Nanobody substitutions against a phytocyanin domain-containing protein

The target was the phytocyanin domain-containing protein from Erythranthe guttata.

Target sequence: MALKKLVVVLLGVMLESNKVDATVWNVGDHGWTFDVQGWESGKNFMAGDTLVFNYKVGDHSVTIVNESNYKECIVPEDAIIYSSGHDEFVLNKGITYFTCGILGHCTAGMHIAPYAA

Starting nanobody, numbered sequentially along the chain: QVQLQESGGGLVQAGGSLRLSCAASGQINSDFIMGWFRQAPGKEREFVALINLRNGKTYYADSVQGRFTISRDNAETTVYLQMNSLKPEDTAVYYCAAQRIRRGPGRGSKDYWGQGTQVTVSS

Here is the predicted structure of the unmutated complex.
């Protein structure tokens, strides 16, 4: 009984101590807002980095779309839309296409397409 | 379940003014954003002005800031676009649109569109 508890605790502690470091990026110089377009340019994102989208609840949303929908500012009916005011996304290798799903906001510049190595 | 009808388009000389109206009917409420888009021949549809029906916040495209004003009538869900200091480059079909804003994770909301009203600004 006691020996099993000790082994589980030790393994849990050892696993937690091996967590991979990652960079946390706050999206946009003024948060997730209309001046965000092009913010990702010139930045060196890596797979495993986290993007944080900060905004006032009700002002914006965040969704991931494919390349064609990103370019056309289309949010499919089955897309998952996040609107908590503080949304976090871990980047996979390659390009991820983020857009605001609120009417007119993508067309007004609220989309970014970071590349992560 | 939302129907939108634009009115107020027409021909106007440069420097003139025009007011567009968008009457909304059906299940529209304060959880919606409404606004105006425009499409000139050979160009993509572009954002013009938006109003959040809950808090009254407005947003404008840079090309119309200071010249156009979006507003609403509280008695009916009618949204207006007052267009002042009109320029020939404002010539387009103007569309009213509406979308329900979500407050948490969920499936995307349907966009509702009117049929459009022509605005032509002559030199």
């Amino acid at each position: 009984m006691a020996l099993k508890k000790l082994v589980v605790v030790l393994l849990g502690v050892m696993l937690e101590s091996n967590k991979v470091d990652a960079t946390v990026w706050n999206v946009g110089d003024h948060g997730w807002t209309f001046d965000v377009q092009g913010w990702e340019s010139g930045k060196n994102f890596m797979a495993g980095d986290t993007l944080v989208f900060n905004y006032k609840v009700g002002d914006h949303s965040v969704t991931i779309v494919n390349e064609s929908n990103y370019k056309e500012c289309i949010v499919p009916e089955d897309a998952i839309i996040y609107s908590s005011g503080h949304d976090e996304f871990v980047l996979n290798k390659g390009i991820t296409y983020f857009t605001c799903g609120i009417l007119g906001h993508c067309t007004a510049g609220m989309h970014i397409a970071p590349y992560a190595a | 379940q939302v129907q939108l009808q634009e009115s107020g388009g027409g021909l106007v000389q440069a420097g003139g003014s025009l007011r567009l109206s968008c009457a909304a009917s059906g299940q529209i409420n304060s959880d919606f954003i409404m606004g105006w888009f425009r499409q000139a021949p050979g160009k993509e549809r572009e954002f013009v002005a938006l109003i959040n029906l809950r808090n009254g916040k407005t947003y404008y495209a840079d090309s119309v800031q200071g010249r156009f004003t979006i507003s609403r009538d509280n008695a009916e869900t009618t949204v207006y676009l007052q267009m002042n200091s009109l320029k020939p480059e404002d010539t387009a079909v103007y569309y009213c649109a509406a979308q329900r804003i979500r407050r948490g994770p969920g499936r995307g909301s349907k966009d509702y569109w009117g049929q459009g009203t022509q605005v032509t600004v002559s030199s």

All structures and binding effects described here came from computation, and none was measured.

1. The first trial changed A to M at position 98, in the binder's CDR3, and the variant ranked about the same as the start. Neither version could be placed reliably on the target, so there were no trustworthy contacts by which to judge the longer side chain. The starting nanobody remained the best design so far.

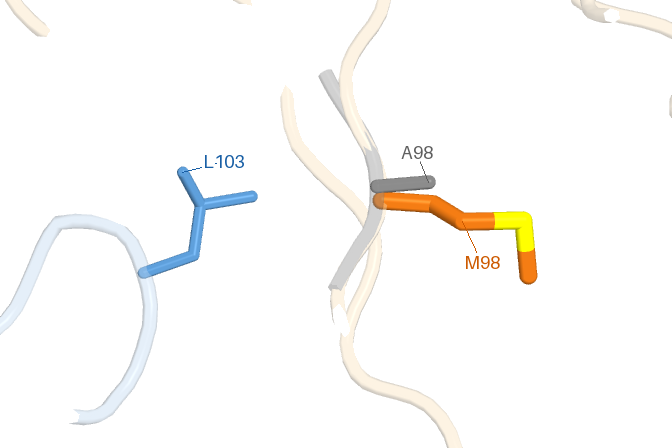
A to M at binder position 98 near target L103, with the old side chain in gray, the new one in orange and the target in blue. Each close-up shows one of several predicted models, with close polar atoms joined by dashes; some don't hold up in repeat predictions, and the text doesn't count them.

2. Three substitutions came together: L to R at position 50 and N to Y at position 52 in CDR2, and G to K at position 104 in CDR3. Their predicted effect was negative, and they were dropped. They added bulk and positive charge, but with the binding mode uncertain both before and after, no contact could explain the decline.

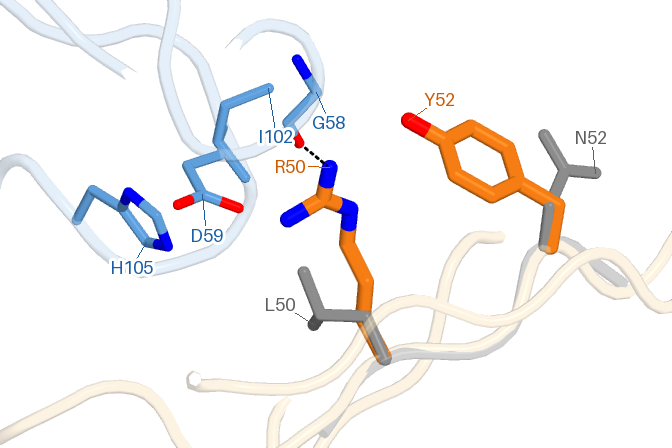
L to R at position 50 and N to Y at position 52, with the old binder laid onto the new pose, near target G58, D59, I102 and H105.

3. Changing G to D at position 106, R to S at position 107 and K to R at position 110, all in CDR3, was predicted to impair binding. The loop became less positive and gave up a flexible glycine. Again the nanobody had no well-defined position on the target, which left the cause open, and the starting sequence stayed.

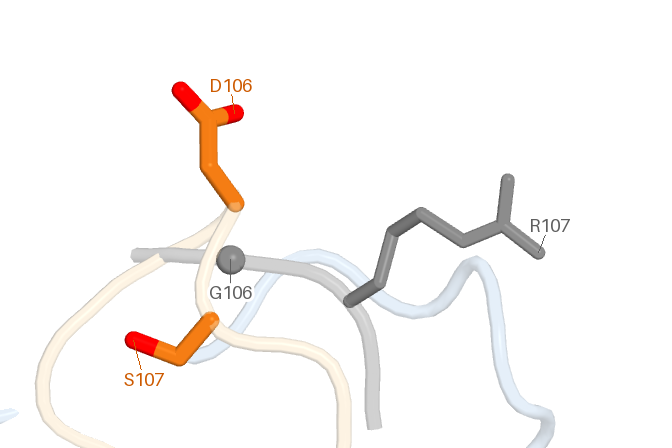
R to S at position 107 and G to D at position 106, with the old binder laid onto the new pose and no target residue near enough to draw.

4. With R to Y at position 103 in CDR3, the design ranked far better. A credible complex appeared for the first time, with binder Y103 lying against G58 in a target loop. Glycine leaves its backbone exposed, and a flat aromatic ring probably suited that surface better than a mobile, charged arginine. This became the best design so far.

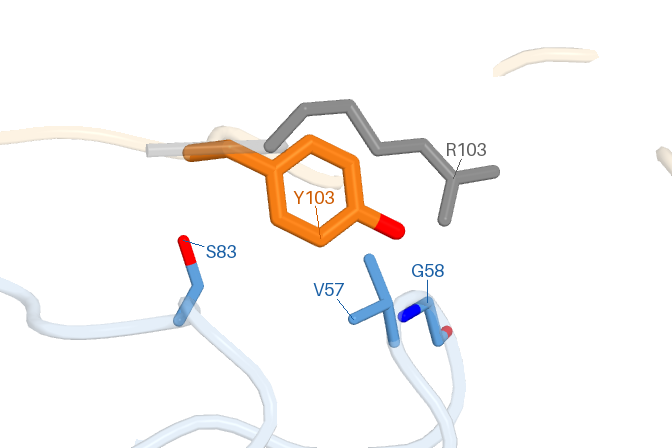
R to Y at binder position 103, with target V57, G58 and S83.

5. On its own, K to R at position 110 in CDR3 left predicted binding essentially unchanged. The lysine had only grazed target E77, and the arginine did the same. Opposite charges nearby can look promising, but neither side chain formed a salt bridge in the model. The binder kept K110.

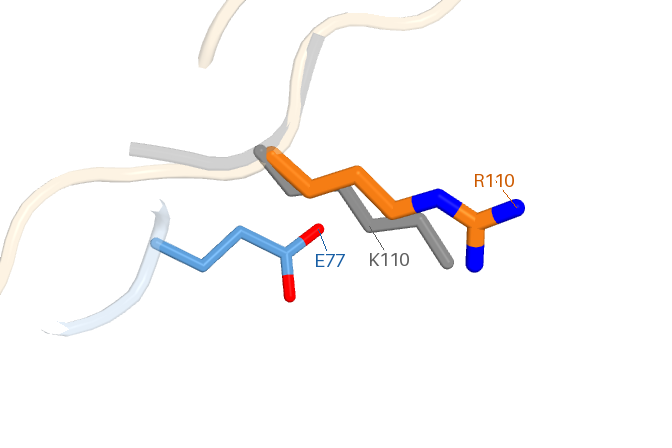
K to R at binder position 110, beside target E77.

6. This trial replaced three CDR3 glycines: G to R at position 104, G to N at position 106 and G to F at position 108. The predicted effect was strongly negative. Beforehand, the backbone of binder G104 had hydrogen-bonded to target S83, binder G106 had brushed target A79, I80 and I81, and binder G108 had made main-chain hydrogen bonds with target E77 and A79. The variant had no dependable placement and was discarded. Large side chains may have prevented the two backbones from approaching closely, though no single substitution could be blamed.

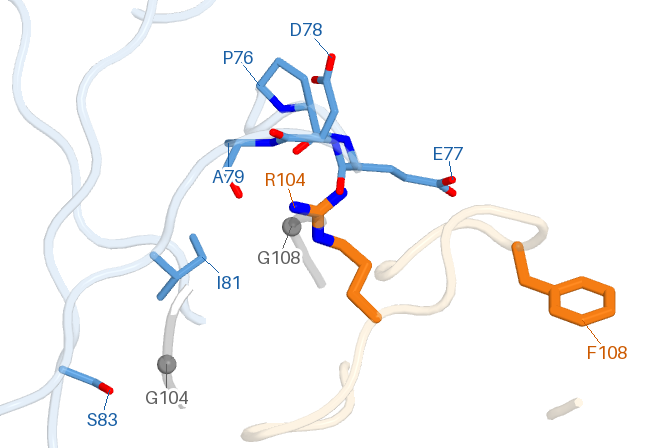
G to F at position 108 and G to R at position 104, with the variant laid onto the earlier design's pose, near target P76, E77, D78, A79, I81 and S83.

7. Next came Y to F at position 59 in CDR2, with R to P at position 102 and G to A at position 108 in CDR3, a set predicted to improve binding. Binder F59 stayed against target F34 and A108, although removing the hydroxyl cost a hydrogen bond to target D35. Where binder R102 had hardly reached target I81, the proline nestled against I81, S83 and I102. Binder A108 kept the backbone bond to target A79, lost the one to E77 and added packing on I81. Elsewhere, binder L50, I101 and Y103 gained contacts with target L103, G58 and V57, respectively. Closer nonpolar packing, perhaps helped by a stiffer loop, seemed to outweigh the lost hydrogen bonds. All three substitutions were carried forward.

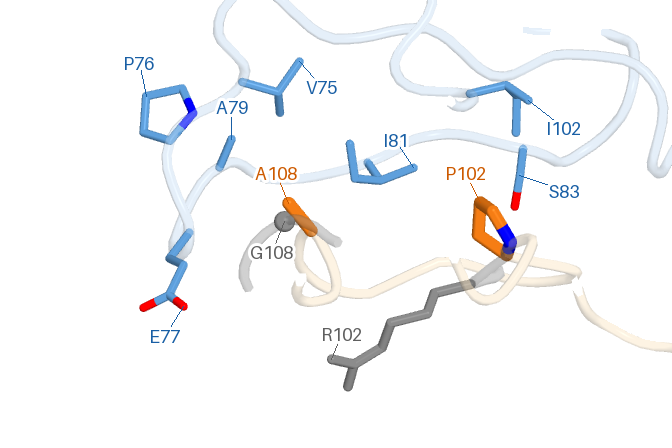
G to A at position 108 and R to P at position 102, with target V75, P76, E77, A79, I81, S83 and I102.

8. A variant combining A to Q at position 97 with Y to W at position 103, both in CDR3, ranked far worse. Binder A97 had sat against target L103, and binder Y103 against target V57 and G58, but the new complex could not be modelled with confidence. A longer, polar glutamine may have fitted poorly beside the leucine, or the indole may have been too large for its site. Neither was kept.

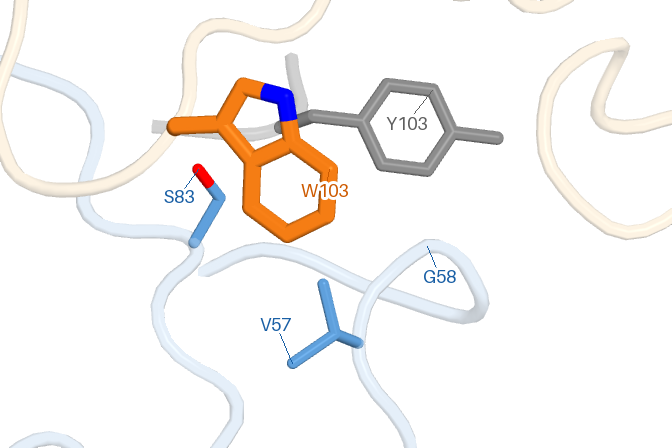
Y to W at binder position 103, with target V57, G58 and S83.

9. The single substitution of Y to Q at position 103 was predicted to impair binding. The tyrosine's packing on target V57 and G58 disappeared, leaving the glutamine only a glancing contact with target S83. Since both arginine and glutamine did less well here, the broad face of the ring probably mattered more than length or hydrogen-bonding ability. Binder Y103 stayed.

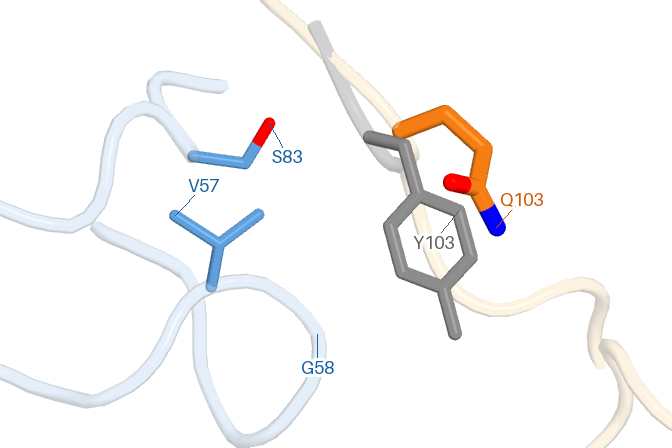
Y to Q at binder position 103, near target V57, G58 and S83.

10. For N to Q at position 52 in CDR2, together with I to L at position 101 and Y to W at position 103 in CDR3, the predicted effect was large and negative. Binder Q52 preserved the hydrogen bond to the backbone of target G58, and W103 still covered target V57 and G58. Binder L101 leaned on target I102, whereas the isoleucine had rested on G58. These modest changes did not explain so large a drop. Tryptophan had now appeared in two poor variants, though never alone, and the best design so far stood.

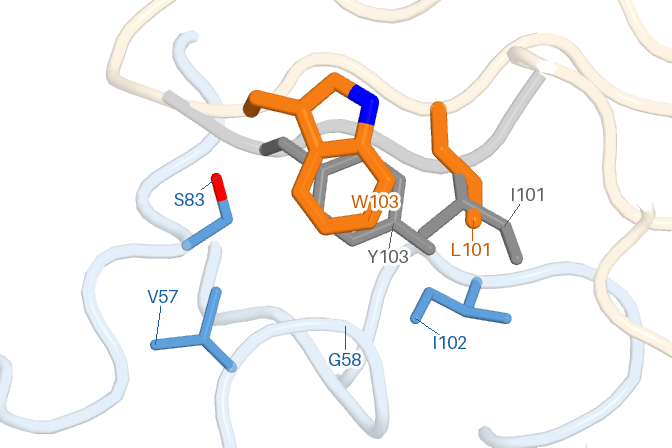
Y to W at position 103 and I to L at position 101, with target V57, G58, S83 and I102.

11. The design ranked better with G to A at position 104 and P to T at position 105, adjacent in CDR3. Binder A104 lost the glycine's backbone hydrogen bond to target S83 and only skimmed I81 and S83. At binder position 105, the proline's faint contact with those same residues gave way to a threonine that packed against target Y82 and hydrogen-bonded to the S83 backbone. Threonine offers both a methyl and a hydroxyl, which plausibly repaid the lost bond, although it was not tested separately. The pair entered the best design so far.

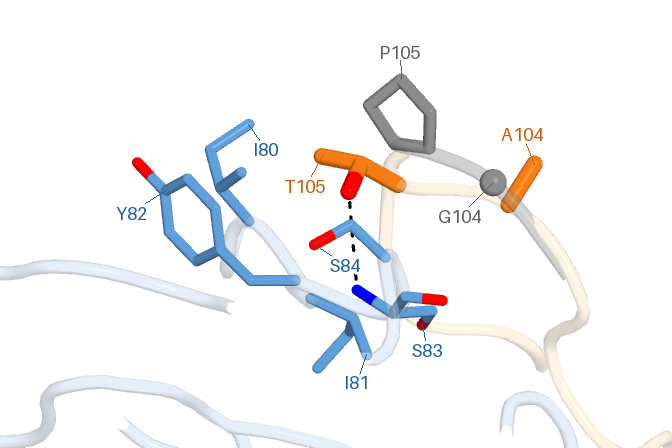
P to T at position 105 and G to A at position 104, with target I80, I81, Y82, S83 and S84.

12. Two reversions, F to Y at position 59 and A to G at position 104, were combined with R to P at position 107 and were predicted to impair binding severely. Binder F59 had rested on target F34 and A108, while binder A104 lightly touched target I81 and S83, and R107 the target stretch from D78 to I81. No reliable complex remained, and the variant was set aside. Both restored residues had been tolerated earlier, so suspicion fell on the proline, which may have distorted the backbone running alongside the target.

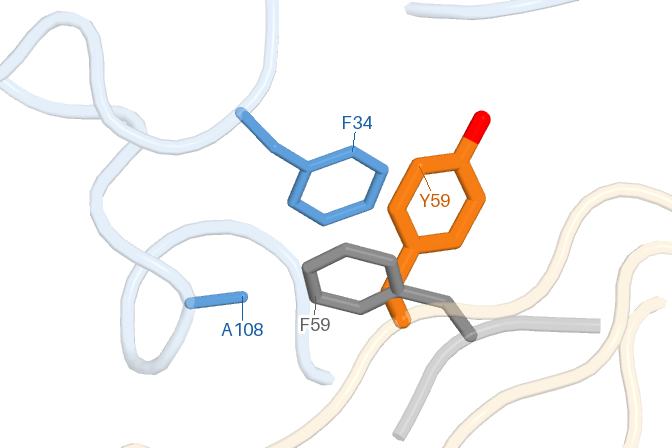
F to Y at binder position 59, with target F34 and A108.

13. Within CDR3, Q to L at position 99, P to Q at position 102 and G to V at position 106 gave a variant that ranked far worse. Binder Q99 had hydrogen-bonded to the backbone of target G101 and L103 while packing against I102 and L103. Binder P102 had lain on target I81 and I102, and binder G106 had shared a main-chain hydrogen bond with I81. Afterwards the nanobody's placement was uncertain. Leucine cannot make the amide's bonds, glutamine lacks proline's rigidity and valine restricts a glycine's backbone angles, so any of them could have contributed. None was retained.

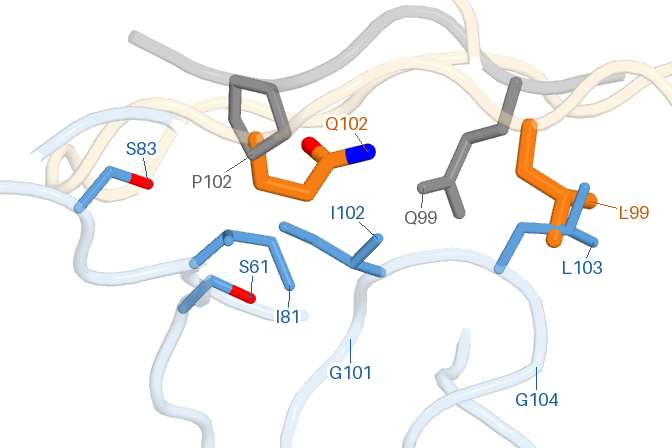
P to Q at position 102 and Q to L at position 99, with the variant laid onto the earlier design's pose, near target S61, I81, S83 and G101 to G104.

14. The CDR3 substitutions I to L at position 101, Y to H at position 103 and R to G at position 107 had a strongly negative predicted effect. Binder I101 and Y103 had together covered target G58, with the tyrosine also reaching V57, while binder R107 made only marginal contact with target D78 to I81. The variant settled into no convincing arrangement and was dropped. A smaller, more polar ring and a looser loop were both plausible causes, but the trial could not separate them from the leucine.

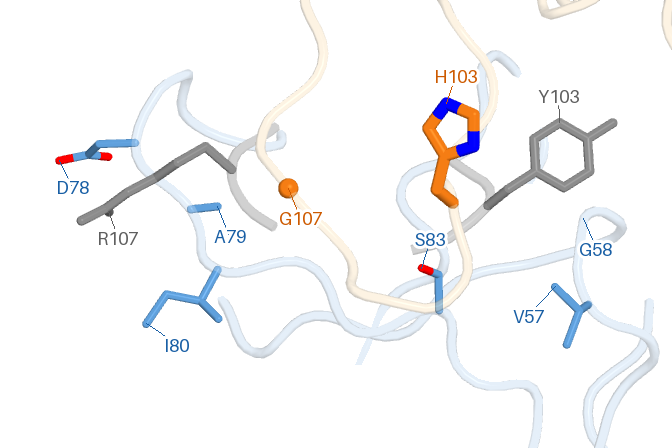
Y to H at position 103 and R to G at position 107, with target V57, G58, D78, A79, I80 and S83.

15. Changing N to D at position 55 and F to R at position 59 in CDR2, plus D to E at position 111 in CDR3, was predicted to improve binding. The longer binder E111 packed against target L103, which the aspartate had scarcely reached. The other changes looked less helpful. Binder N55 had lacked a consistent partner, and D55 now sat near the like charge of target D59. Binder R59 kept the contact with target F34 but lost A108, and binder Q99 no longer lay against target I102. The packing at L103 may have helped, but the contacts did not fully account for the gain. All three substitutions were kept.

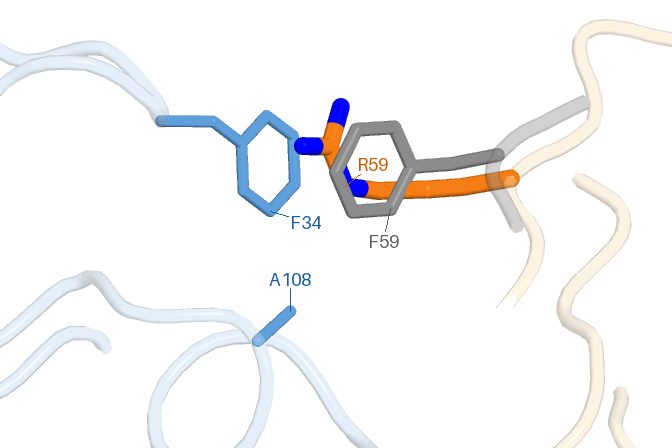
F to R at binder position 59, with target F34 and A108.

16. With L to I at position 50 in CDR2, and T to V at position 105 and A to M at position 108 in CDR3, the design ranked far worse. Binder L50 had packed against target G104, whereas the isoleucine only grazed L103, G104 and H105. Binder V105 still met target Y82 but had no hydroxyl to bond to the S83 backbone. Binder M108 retained the bond to target A79 and the contact with I81 while reaching V75, P76 and E77, and the backbone of binder A104 gained a bond to target S83. These additions apparently failed to offset the losses, or the methionine's bulk was itself a burden. The variant was not kept.

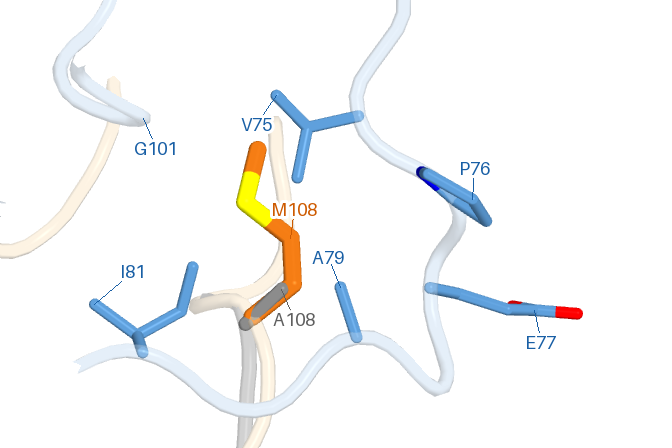
A to M at binder position 108, with target V75, P76, E77, A79, I81 and G101.

The best design overall came from trial 15. It ranked far better than the start and had a confidently predicted interface, with D55, R59, P102, Y103, A104, T105, A108 and E111 as the binder's new residues.

Final sequence: QVQLQESGGGLVQAGGSLRLSCAASGQINSDFIMGWFRQAPGKEREFVALINLRDGKTRYADSVQGRFTISRDNAETTVYLQMNSLKPEDTAVYYCAAQRIPYATGRASKEYWGQGTQVTVSS

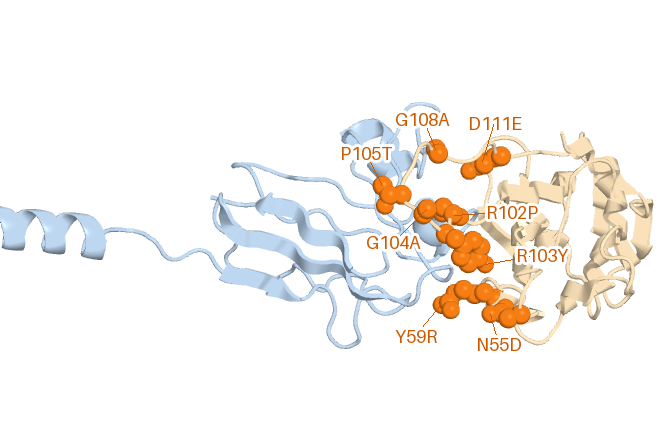
The whole final complex, with the target in pale blue, the binder in pale orange and the side chains that differ from the start as orange spheres.

Against this target, the predictions favored a CDR3 lying close along exposed loops. The clearest preference, and the only one established by single substitutions, was for tyrosine over arginine or glutamine at binder position 103, covering target V57 and G58 beside binder I101. Grouped substitutions favored a compact proline at binder position 102 against target I81 and I102, and a threonine at 105 to meet target Y82 and bond to the S83 backbone. Small residues, binder G106 and A108, accompanied main-chain pairing with target I81 and A79.

A second patch centred on target L103 and G104, enclosed by the binder's nonpolar I33, F37, L50 and A97, along with E111 and the hydrogen-bonding amide of Q99. Binder F47 and R59 extended the interface to target A108 and F34. The predictions disfavored combinations that put bulky side chains at binder positions 104, 106 and 108, proline or glycine at 107, or other rings at 103, as well as those that removed the polar groups at 99 or 105. Because those substitutions came in groups, each individual caution remained an inference.